Scientist: The target is glycerate kinase from Propionibacteriaceae.

Target sequence: MRVVIASDALAGLEPAASSEVIARAFAERGVSVAVVPLAATGRALREGIATSAPDHVVAAPSTSEDLGDLLRGDPARLVLDLTAIRVDDLGRGALVGADPAAELAEIARRWRARELVALVPDDQVGQEFTGLNGFASTQLRSEGADLTAVLAADAEAGRWAALLGIDPAPGAGAARGLGLLVQGAGGTVTDPLSFLVDRFGLAATIAQADLVVTGAESLDFHALGGPVVKRVAAMASEALRPVIAVVGRNFVSARELRLGGFETAYPLVPGGSEENPTPERLAEVAAHVARTWQW

Starting minibinder: MDDDDESGSYTRIYYDPIKFKDDDDDDDDFFLAKITVTFNSKTKSLSVSVDADAADLDDPKVRAKISAAVDEALSSFLSGNPFLDDD

The predicted pose of the binder on its target:
């Protein structure tokens, strides 16, 4: 029997540690296990990148000027965490010369033989740069910009792309338009989980598994356990593999779980409990899960 | 025309249970050897990291089992198998 454990943080443990607790329970029973720790943000994401792609420099610039310094740097491989950056200058501060297009072309030449990846929120990976579906009409509008401000930002974005000589591709609108600069430098725009899934080979692993186990602190109808659980369940469903969840708390019915693609879920504590799930409770539940699903 | 296999796994983590006794069907006393294998298709570099804490590394039988676990993990990785148990 082959089991893949692909979990988010759980029971106060980071994804690698929480997945390992579950893996131990199966391995102690002679089950063949694979572990793919996942996270969409923060320190856990950076640890996942360091494990899966240790030759990459990882940085999270907070300003356009910091982004520019990183683009002019010398690492052979760079991952830019743009998931939390909030700038409104379209990356203008990254380009310091009198001719921004020529400067960006030089940056692009330097990155041609290297690897540049920008991580953005999942829902922005295909974000268009301008127009009705551009970042101004979606992201800025949703943040409360009035129509006059949206139209002005959209027009300014178009002028910026024209100045740089870039024909925006899907993703150029990511991170409030910073995706354009990344594309112009020769980089790619993706989301954290797609990066980790690719570098850990999760799709191939699920295709060879008999059971997929995922986990997160809670499972509810609106978020369904968050981006890790959603991604793993979708991949398991596409591969026609059974998926179960180990969760801190479960707020969904058995019917809702099956509509989400799960065989079942195993909570560490009752949904209404004020107790915090613990690593010891995770080990107890994981042992029960391993006994139940061992064949 | 296709190095699209290069978009596959760069890193896999293997777990191999290491037992402290020769004969134990019902022995719950063992640890996992955590073997991380990383391949970078652009630099053509391969690295292996082993975490087998709690192992008595002064015991030559333990060292031999860890060495065998590493060999199996490398064989599985190179054959594209994300699991230690063969096919």
């Amino acid at each position: 029997m082959r089991v893949v454990i692909a979990s988010d943080a759980l029971a106060g443990l980071e994804p690698a540690a929480s997945s390992e607790v579950i893996a131990r329970a199966f391995a102690e029973r002679g089950v063949s296990v694979a572990v793919v720790p996942l996270a969409a943000t923060g320190r856990a994401l950076r640890e996942g990148i360091a494990t899966s792609a240790p030759d990459h420099v990882v940085a999270a610039p907070s300003t356009s000027e910091d982004l520019g310094d990183l683009l002019r740097g010398d690492p052979a491989r760079l991952v830019l965490d743009l998931t939390a950056i909030r700038v409104d200058d379209l990356g203008r501060g990254a380009l310091v010369g009198a001719d921004p297009a020529a400067e960006l072309a030089e940056i692009a030449r330097r990155w041609r033989a290297r690897e540049l990846v920008a991580l953005v929120p999942d829902d922005q990976v295909g974000q268009e740069f301008t127009g009705l579906n551009g970042f101004a009409s979606t992201q800025l509008r949703s943040e409360g910009a009035d129509l006059t401000a949206v139209l002005a930002a959209d027009a300014e974005a178009g002028r910026w792309a024209a100045l740089l000589g870039i024909d925006p591709a899907p993703g150029a609108g990511a991170a409030r338009g910073l995706g354009l600069l990344v594309q112009g430098a020769g980089g790619t725009v993706t989301d954290p989980l797609s990066f980790l899934v690719d570098r850990f080979g999760l799709a191939a692993t699920i295709a060879q598994a008999d059971l997929v186990v995922t986990g997160a602190e809670s499972l509810d109808f609106h978020a369904l356990g968050g981006p890790v659980v959603k991604r793993v369940a979708a991949m398991a469903s596409e591969a026609l593999r059974p998926v179960i969840a180990v969760v801190g708390r479960n707020f969904v019915s058995a019917r809702e779980l099956r509509l989400g693609g799960f065989e079942t879920a195993y909570p560490l504590v009752p949904g209404g409990s004020e107790e915090n799930p613990t690593p010891e409770r995770l080990a107890e539940v994981a042992a029960h899960v391993a006994r139940t699903w061992q064949w | 025309m296709d190095d699209d296999d290069e978009s596959g796994s760069y890193t896999r983590i293997y777990y191999d249970p290491i037992k402290f006794k020769d004969d134990d069907d019902d022995d719950d006393d063992f640890f996992l050897a955590k073997i991380t294998v990383t391949f970078n298709s652009k630099t053509k570099s391969l690295s292996v990291s082993v975490d087998a804490d709690a192992a008595d590394l002064d015991d030559p039988k333990v060292r031999a089992k860890i060495s065998a676990a590493v060999d199996e993990a490398l064989s599985s990785f190179l054959s594209g198998n994300p699991f230690l148990d063969d096919d």

Every structure and binding outcome here is computed, and none is measured.

Can the P17W/L32E/D85Q candidate out-bind the starting design?

Colleague: No, it is predicted to fall far short. Binder L32 originally rests against target R24, while binder P17 and D85 only graze the surface. The candidate has no reliable pose, and no single edit can be blamed.

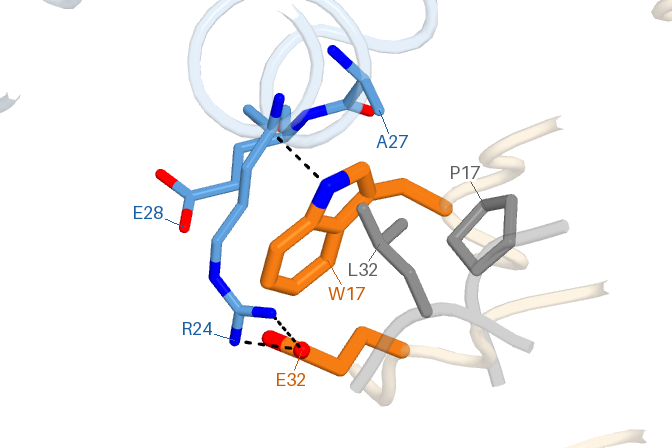
P17W and L32E near target R24, A27 and E28, with old side chains gray, new ones orange and target residues blue. Throughout, dashed lines are the polar contacts of just the one model drawn; the text counts only contacts that most of the models share.

Scientist: Is S7N/S9M/K34L enhancing, neutral or detrimental for affinity?

Colleague: Strongly detrimental, as predicted. Binder S7 has no stable contact, S9 brushes target D198 and R199, and binder K34 skims target E20. Such light contacts don't explain the loss.

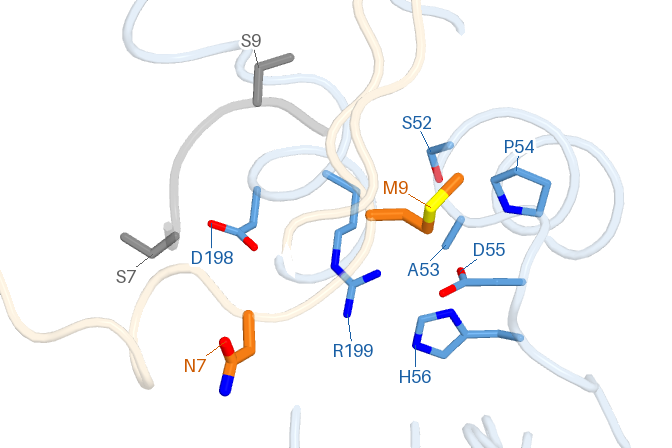
S9M and S7N overlaid on the earlier pose, near target P54, D55, D198 and R199.

Scientist: Before I order T11Y, does it hurt binding?

Colleague: Yes, predicted binding suffers badly. T11, on the binder's first strand, hydrogen-bonds to the target's S52 backbone, touches S52 and F200, and pairs backbones with R199. Tyrosine leaves no dependable pose, perhaps because its ring cannot fit there.

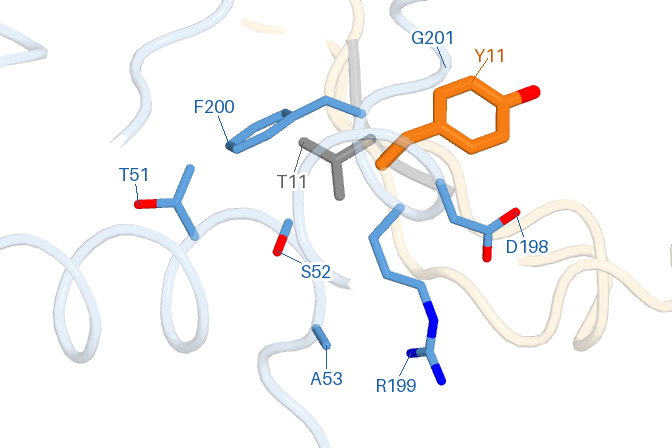
T11Y overlaid on the earlier pose, near target S52, R199 and F200.

Scientist: Can T11H/F83W/D85S beat the starting design?

Colleague: No, it is predicted to be far weaker, with no settled placement. Besides replacing T11, it enlarges binder loop residue F83, which nestles among target V3, A34, T205 and A209. Crowding at either site is plausible.

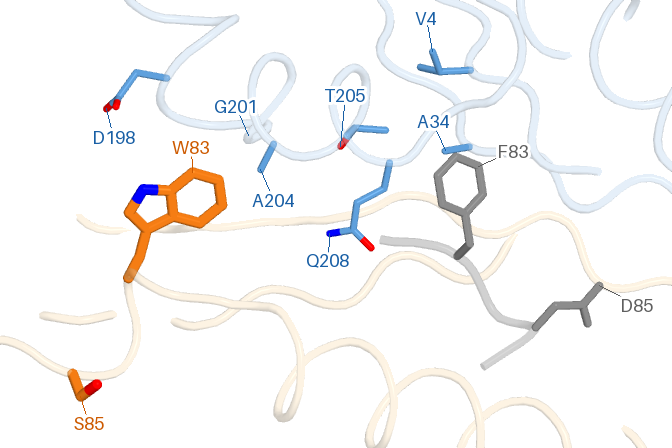
F83W and D85S overlaid on the earlier pose, near target V4, A34, T205 and Q208.

Scientist: How would you classify P82G?

Colleague: Strongly detrimental to modelled binding. Binder P82 leans on target helix residues T205 and Q208, and with glycine the pose becomes uncertain. In this background, the loop may need proline's contact or stiffness.

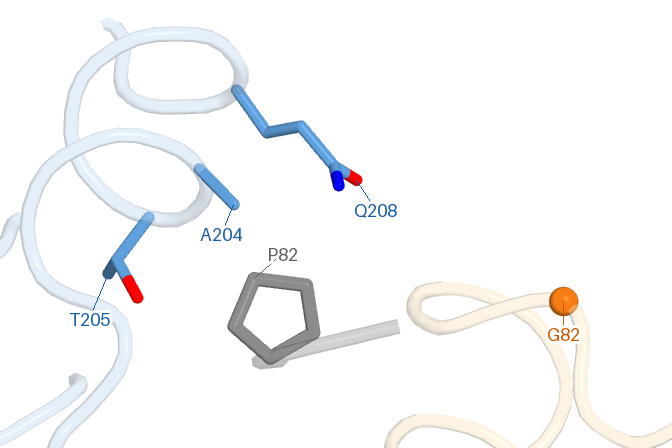
P82G overlaid on the earlier pose, near target A204, T205 and Q208.

Scientist: Before Y15M goes on the order sheet, does it hurt?

Colleague: No, it actually helps predicted binding. On the first strand, tyrosine touches target E20 and V35. Methionine keeps E20, reaches A23, A27 and V33, and forms a backbone hydrogen bond with V33, while binder I13 now meets target V35. A flexible, nonpolar chain may let the binder strand settle against the target's. This becomes the working design.

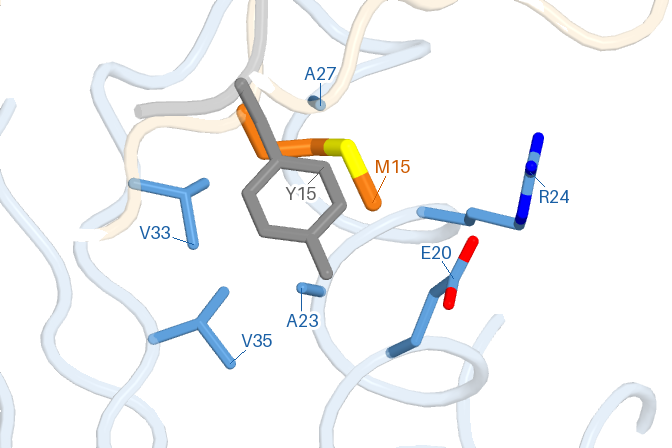
Y15M beside target E20, A23, A27, V33 and V35.

Scientist: Can M15R out-bind the working design?

Colleague: No, the prediction puts it far behind, without a convincing pose. Arginine probably pays a penalty for bringing charge to where methionine covers the target's nonpolar A23, A27 and V33.

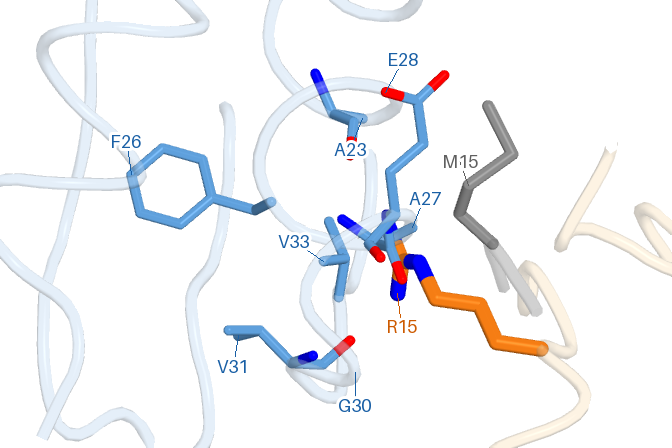
M15R overlaid on the earlier pose, near target A23, A27 and V33.

Scientist: Is K21D/L32I/P82G enhancing, neutral or detrimental?

Colleague: Enhancing, by prediction, so all three edits join the working design. On the second strand, I32 keeps leucine's contacts with target A27 and E28 but drops R24. Binder loop position 21 has no stable contact either way, G82 gives up proline's contacts, and F83 loses some packing. Meanwhile, binder S9, Y10 and R12 gain contacts with target R199, D198 and F200, respectively, which may compensate. No edit earns the credit alone, and P82G's effect appears to depend on context.

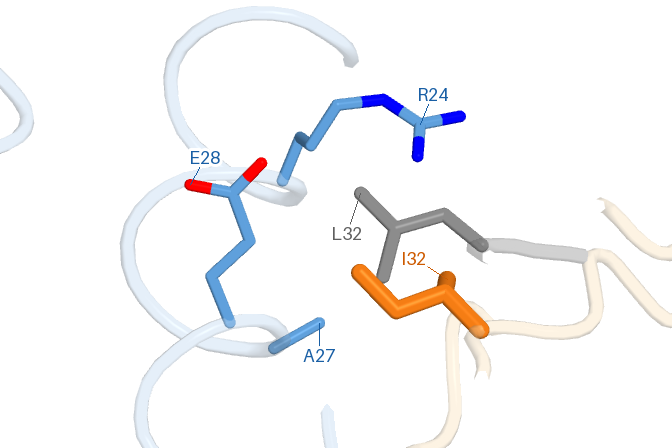
L32I beside target R24, A27 and E28.

Scientist: Would Y10M/M15G/I32R hurt binding?

Colleague: Yes, predicted binding drops sharply, and no clear pose remains. Binder Y10 lies against target D198 and R199, while binder M15 and I32 cover the target helix spanning E20 to E28. Stripping away methionine's side chain could cost packing, but the other edits may matter too.

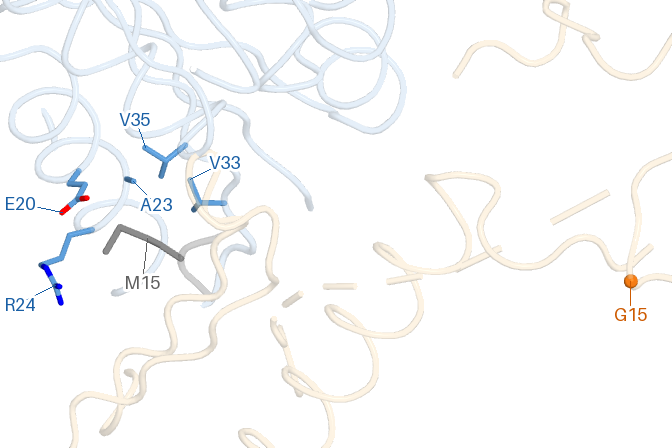
M15G overlaid on the earlier pose, near target E20, A23, R24 and V35.

Scientist: Can P17G outdo the working design?

Colleague: No, it falls far short in prediction. Binder P17 sits against target G30 and V31. Glycine removes the ring and may loosen the first strand, which would fit the candidate's uncertain placement.

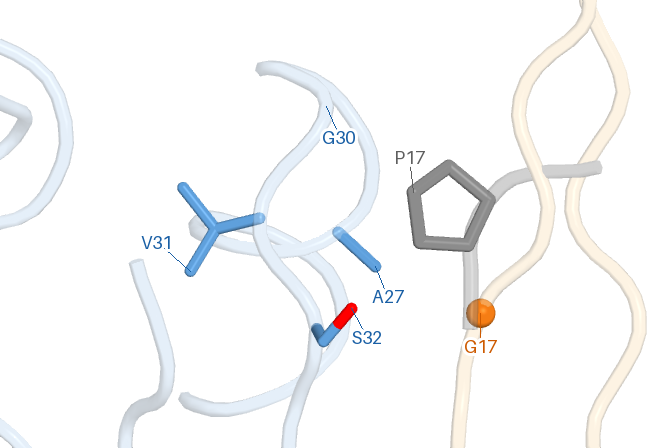
P17G overlaid on the earlier pose, near target G30 and V31.

Scientist: How does Y10V rate for affinity?

Colleague: Strongly detrimental, as computed, with no trustworthy pose. Valine may be too short to replace the tyrosine ring against target D198 and R199.

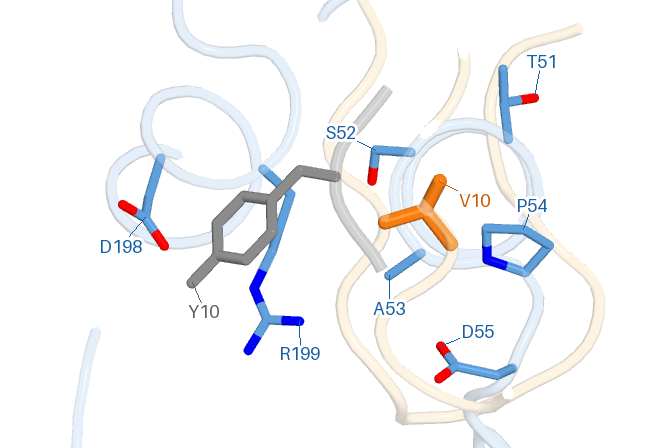
Y10V overlaid on the earlier pose, near target D198 and R199.

Scientist: Before I order N40A, is there a cost?

Colleague: Yes, a large predicted one. N40, on the binder's second strand, hydrogen-bonds to target D55. Alanine's side chain cannot, which may be why the complex has no definite arrangement.

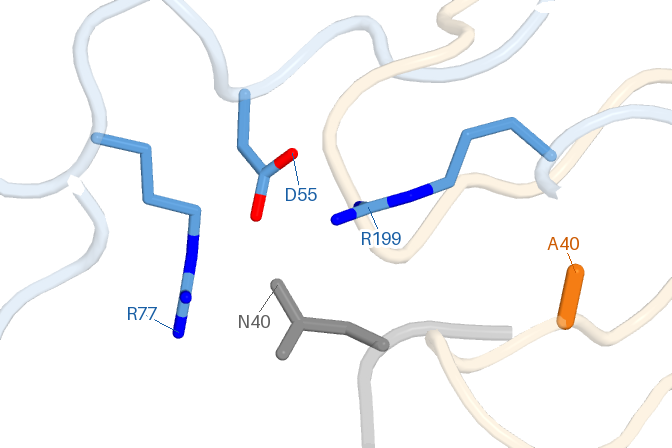
N40A overlaid on the earlier pose, near target D55, R77 and R199.

Scientist: Can Y10I out-bind the working design?

Colleague: No, its expected binding is far weaker. Where tyrosine lies against target D198 and R199, isoleucine only brushes R199 and G201. Binder S9 also loses its contacts with target P54, D55 and R199. As with valine, a branched aliphatic chain seems a poor substitute for the ring.

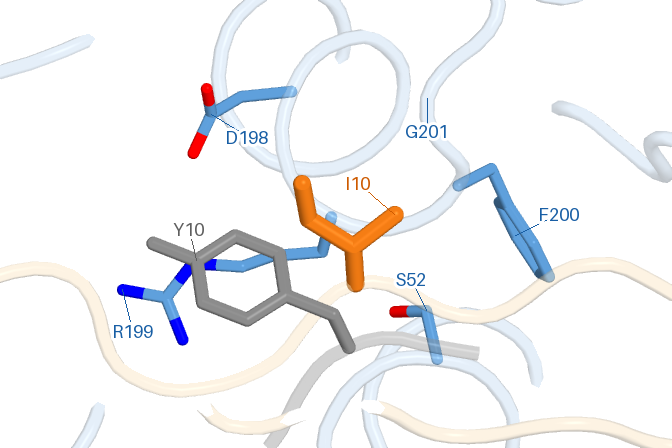
Y10I beside target D198, R199 and G201.

Scientist: How would you classify R12N?

Colleague: Strongly detrimental in prediction. Binder R12 touches target F200 and G201 and hydrogen-bonds to the F200 backbone. Asparagine gives no reliable pose, possibly because it lacks the reach.

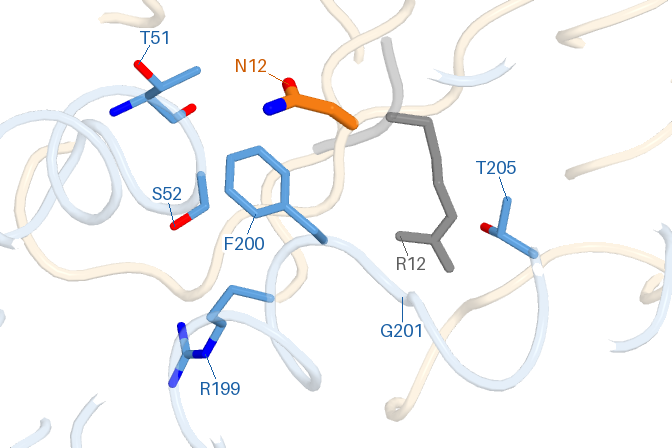
R12N overlaid on the earlier pose, near target F200 and G201.

Scientist: Before T11S goes on the order sheet, does it hurt?

Colleague: Yes, modelled binding suffers greatly. Binder T11 now hydrogen-bonds to the backbones of target T51 and S52. Serine keeps the hydroxyl, yet the pose becomes doubtful. Threonine's methyl may supply packing and orient that hydroxyl, in a space too tight for tyrosine.

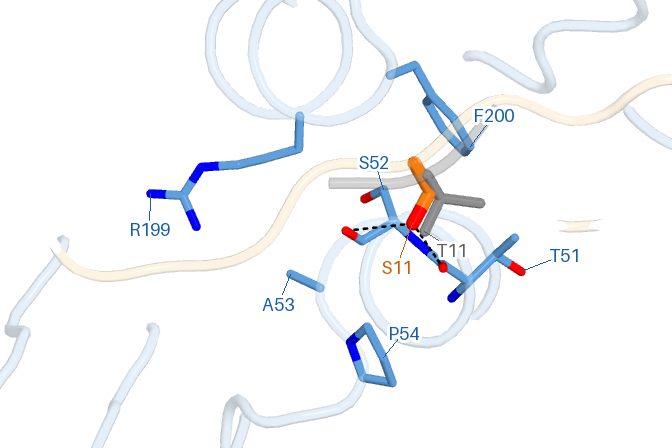
T11S beside target T51, S52, R199 and F200.

Scientist: Can Y10E beat the working design?

Colleague: No, it is predicted to trail far behind, with no settled placement. Glutamate could be repelled by target D198, but the loss of the ring, shared with valine and isoleucine, is the simpler inference.

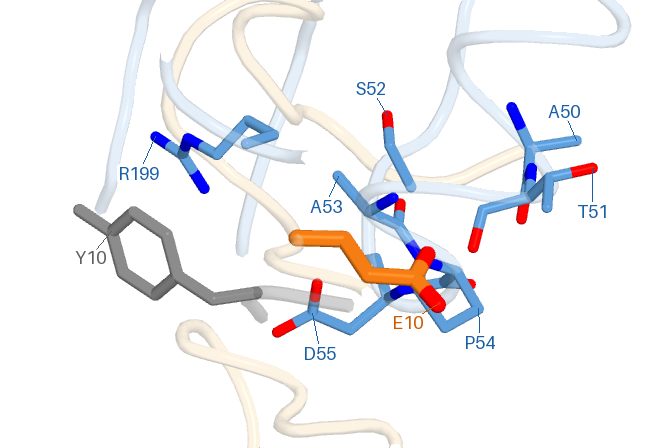
Y10E overlaid on the earlier pose, near target S52, D55 and R199.

Scientist: Is D86L enhancing, neutral or detrimental?

Colleague: Enhancing for predicted affinity, so it is kept. Neither aspartate nor leucine holds a target contact from this spot in the binder's tail. Elsewhere, binder D16 gains a hydrogen bond and packing with target S32, but binder D51 approaches the like-charged target E20. Binder S9 loses its backbone hydrogen bond to target D55, and binder R12 lets go of target F200. These mixed shifts don't explain the gain.

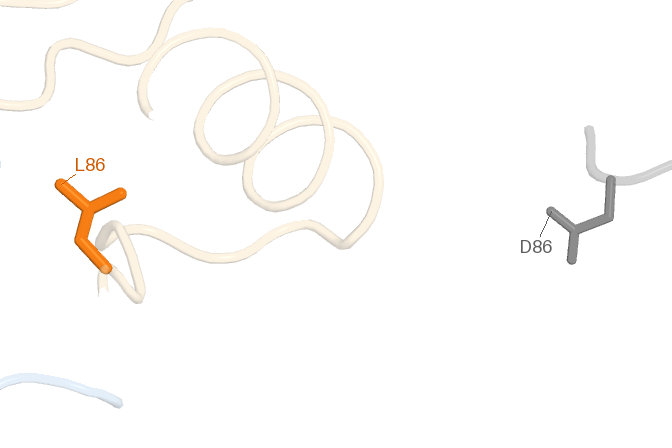
D86L with the old binder overlaid on the new pose, and no target residue close enough to draw.

Scientist: Which design is best overall?

Colleague: The one carrying Y15M/K21D/L32I/P82G/D86L. It has a confidently modelled interface and is predicted to bind far better than the start.

Final sequence: MDDDDESGSYTRIYMDPIKFDDDDDDDDDFFIAKITVTFNSKTKSLSVSVDADAADLDDPKVRAKISAAVDEALSSFLSGNGFLDLD

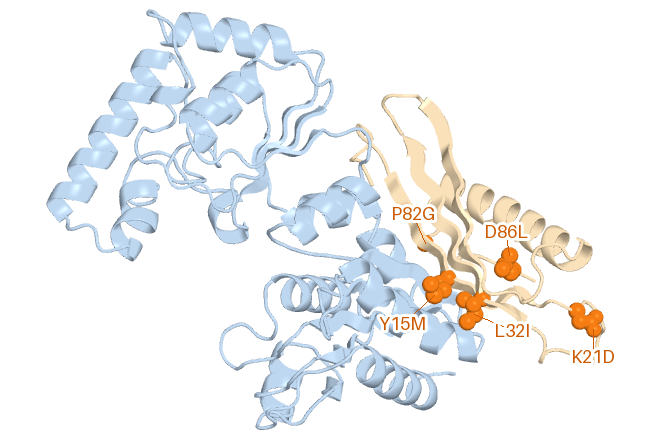
The final complex, with the target pale blue, the binder pale orange and side chains that differ from the start as orange spheres.

Scientist: What does this target want from a binder?

Colleague: The predictions favor a strand that pairs backbones with the target, here through binder T11, I13 and M15 to target R199, V35 and V33. Along that strand they prefer tyrosine at 10, threonine at 11, flexible nonpolar methionine at 15 and proline at 17. Arginine beats asparagine at 12, although its contacts don't persist.

Around it, binder F83 fills the largely nonpolar site by target V3, A34 and A209, and binder I32 lies on target R24, A27 and E28. Binder K34 and D53 form salt bridges with target E20 and R24. Polar partners seem to suit target D55: asparagine beats alanine at binder position 40, though binder S9 and S41 supply those hydrogen bonds in the final model.

The predictions disfavor branched aliphatic or acidic residues at binder position 10, a larger or smaller residue at 11, positive charge at 15 and glycine at 17. Glycine at 82 is favored only alongside other edits, so a loop change is best judged in the design that will carry it.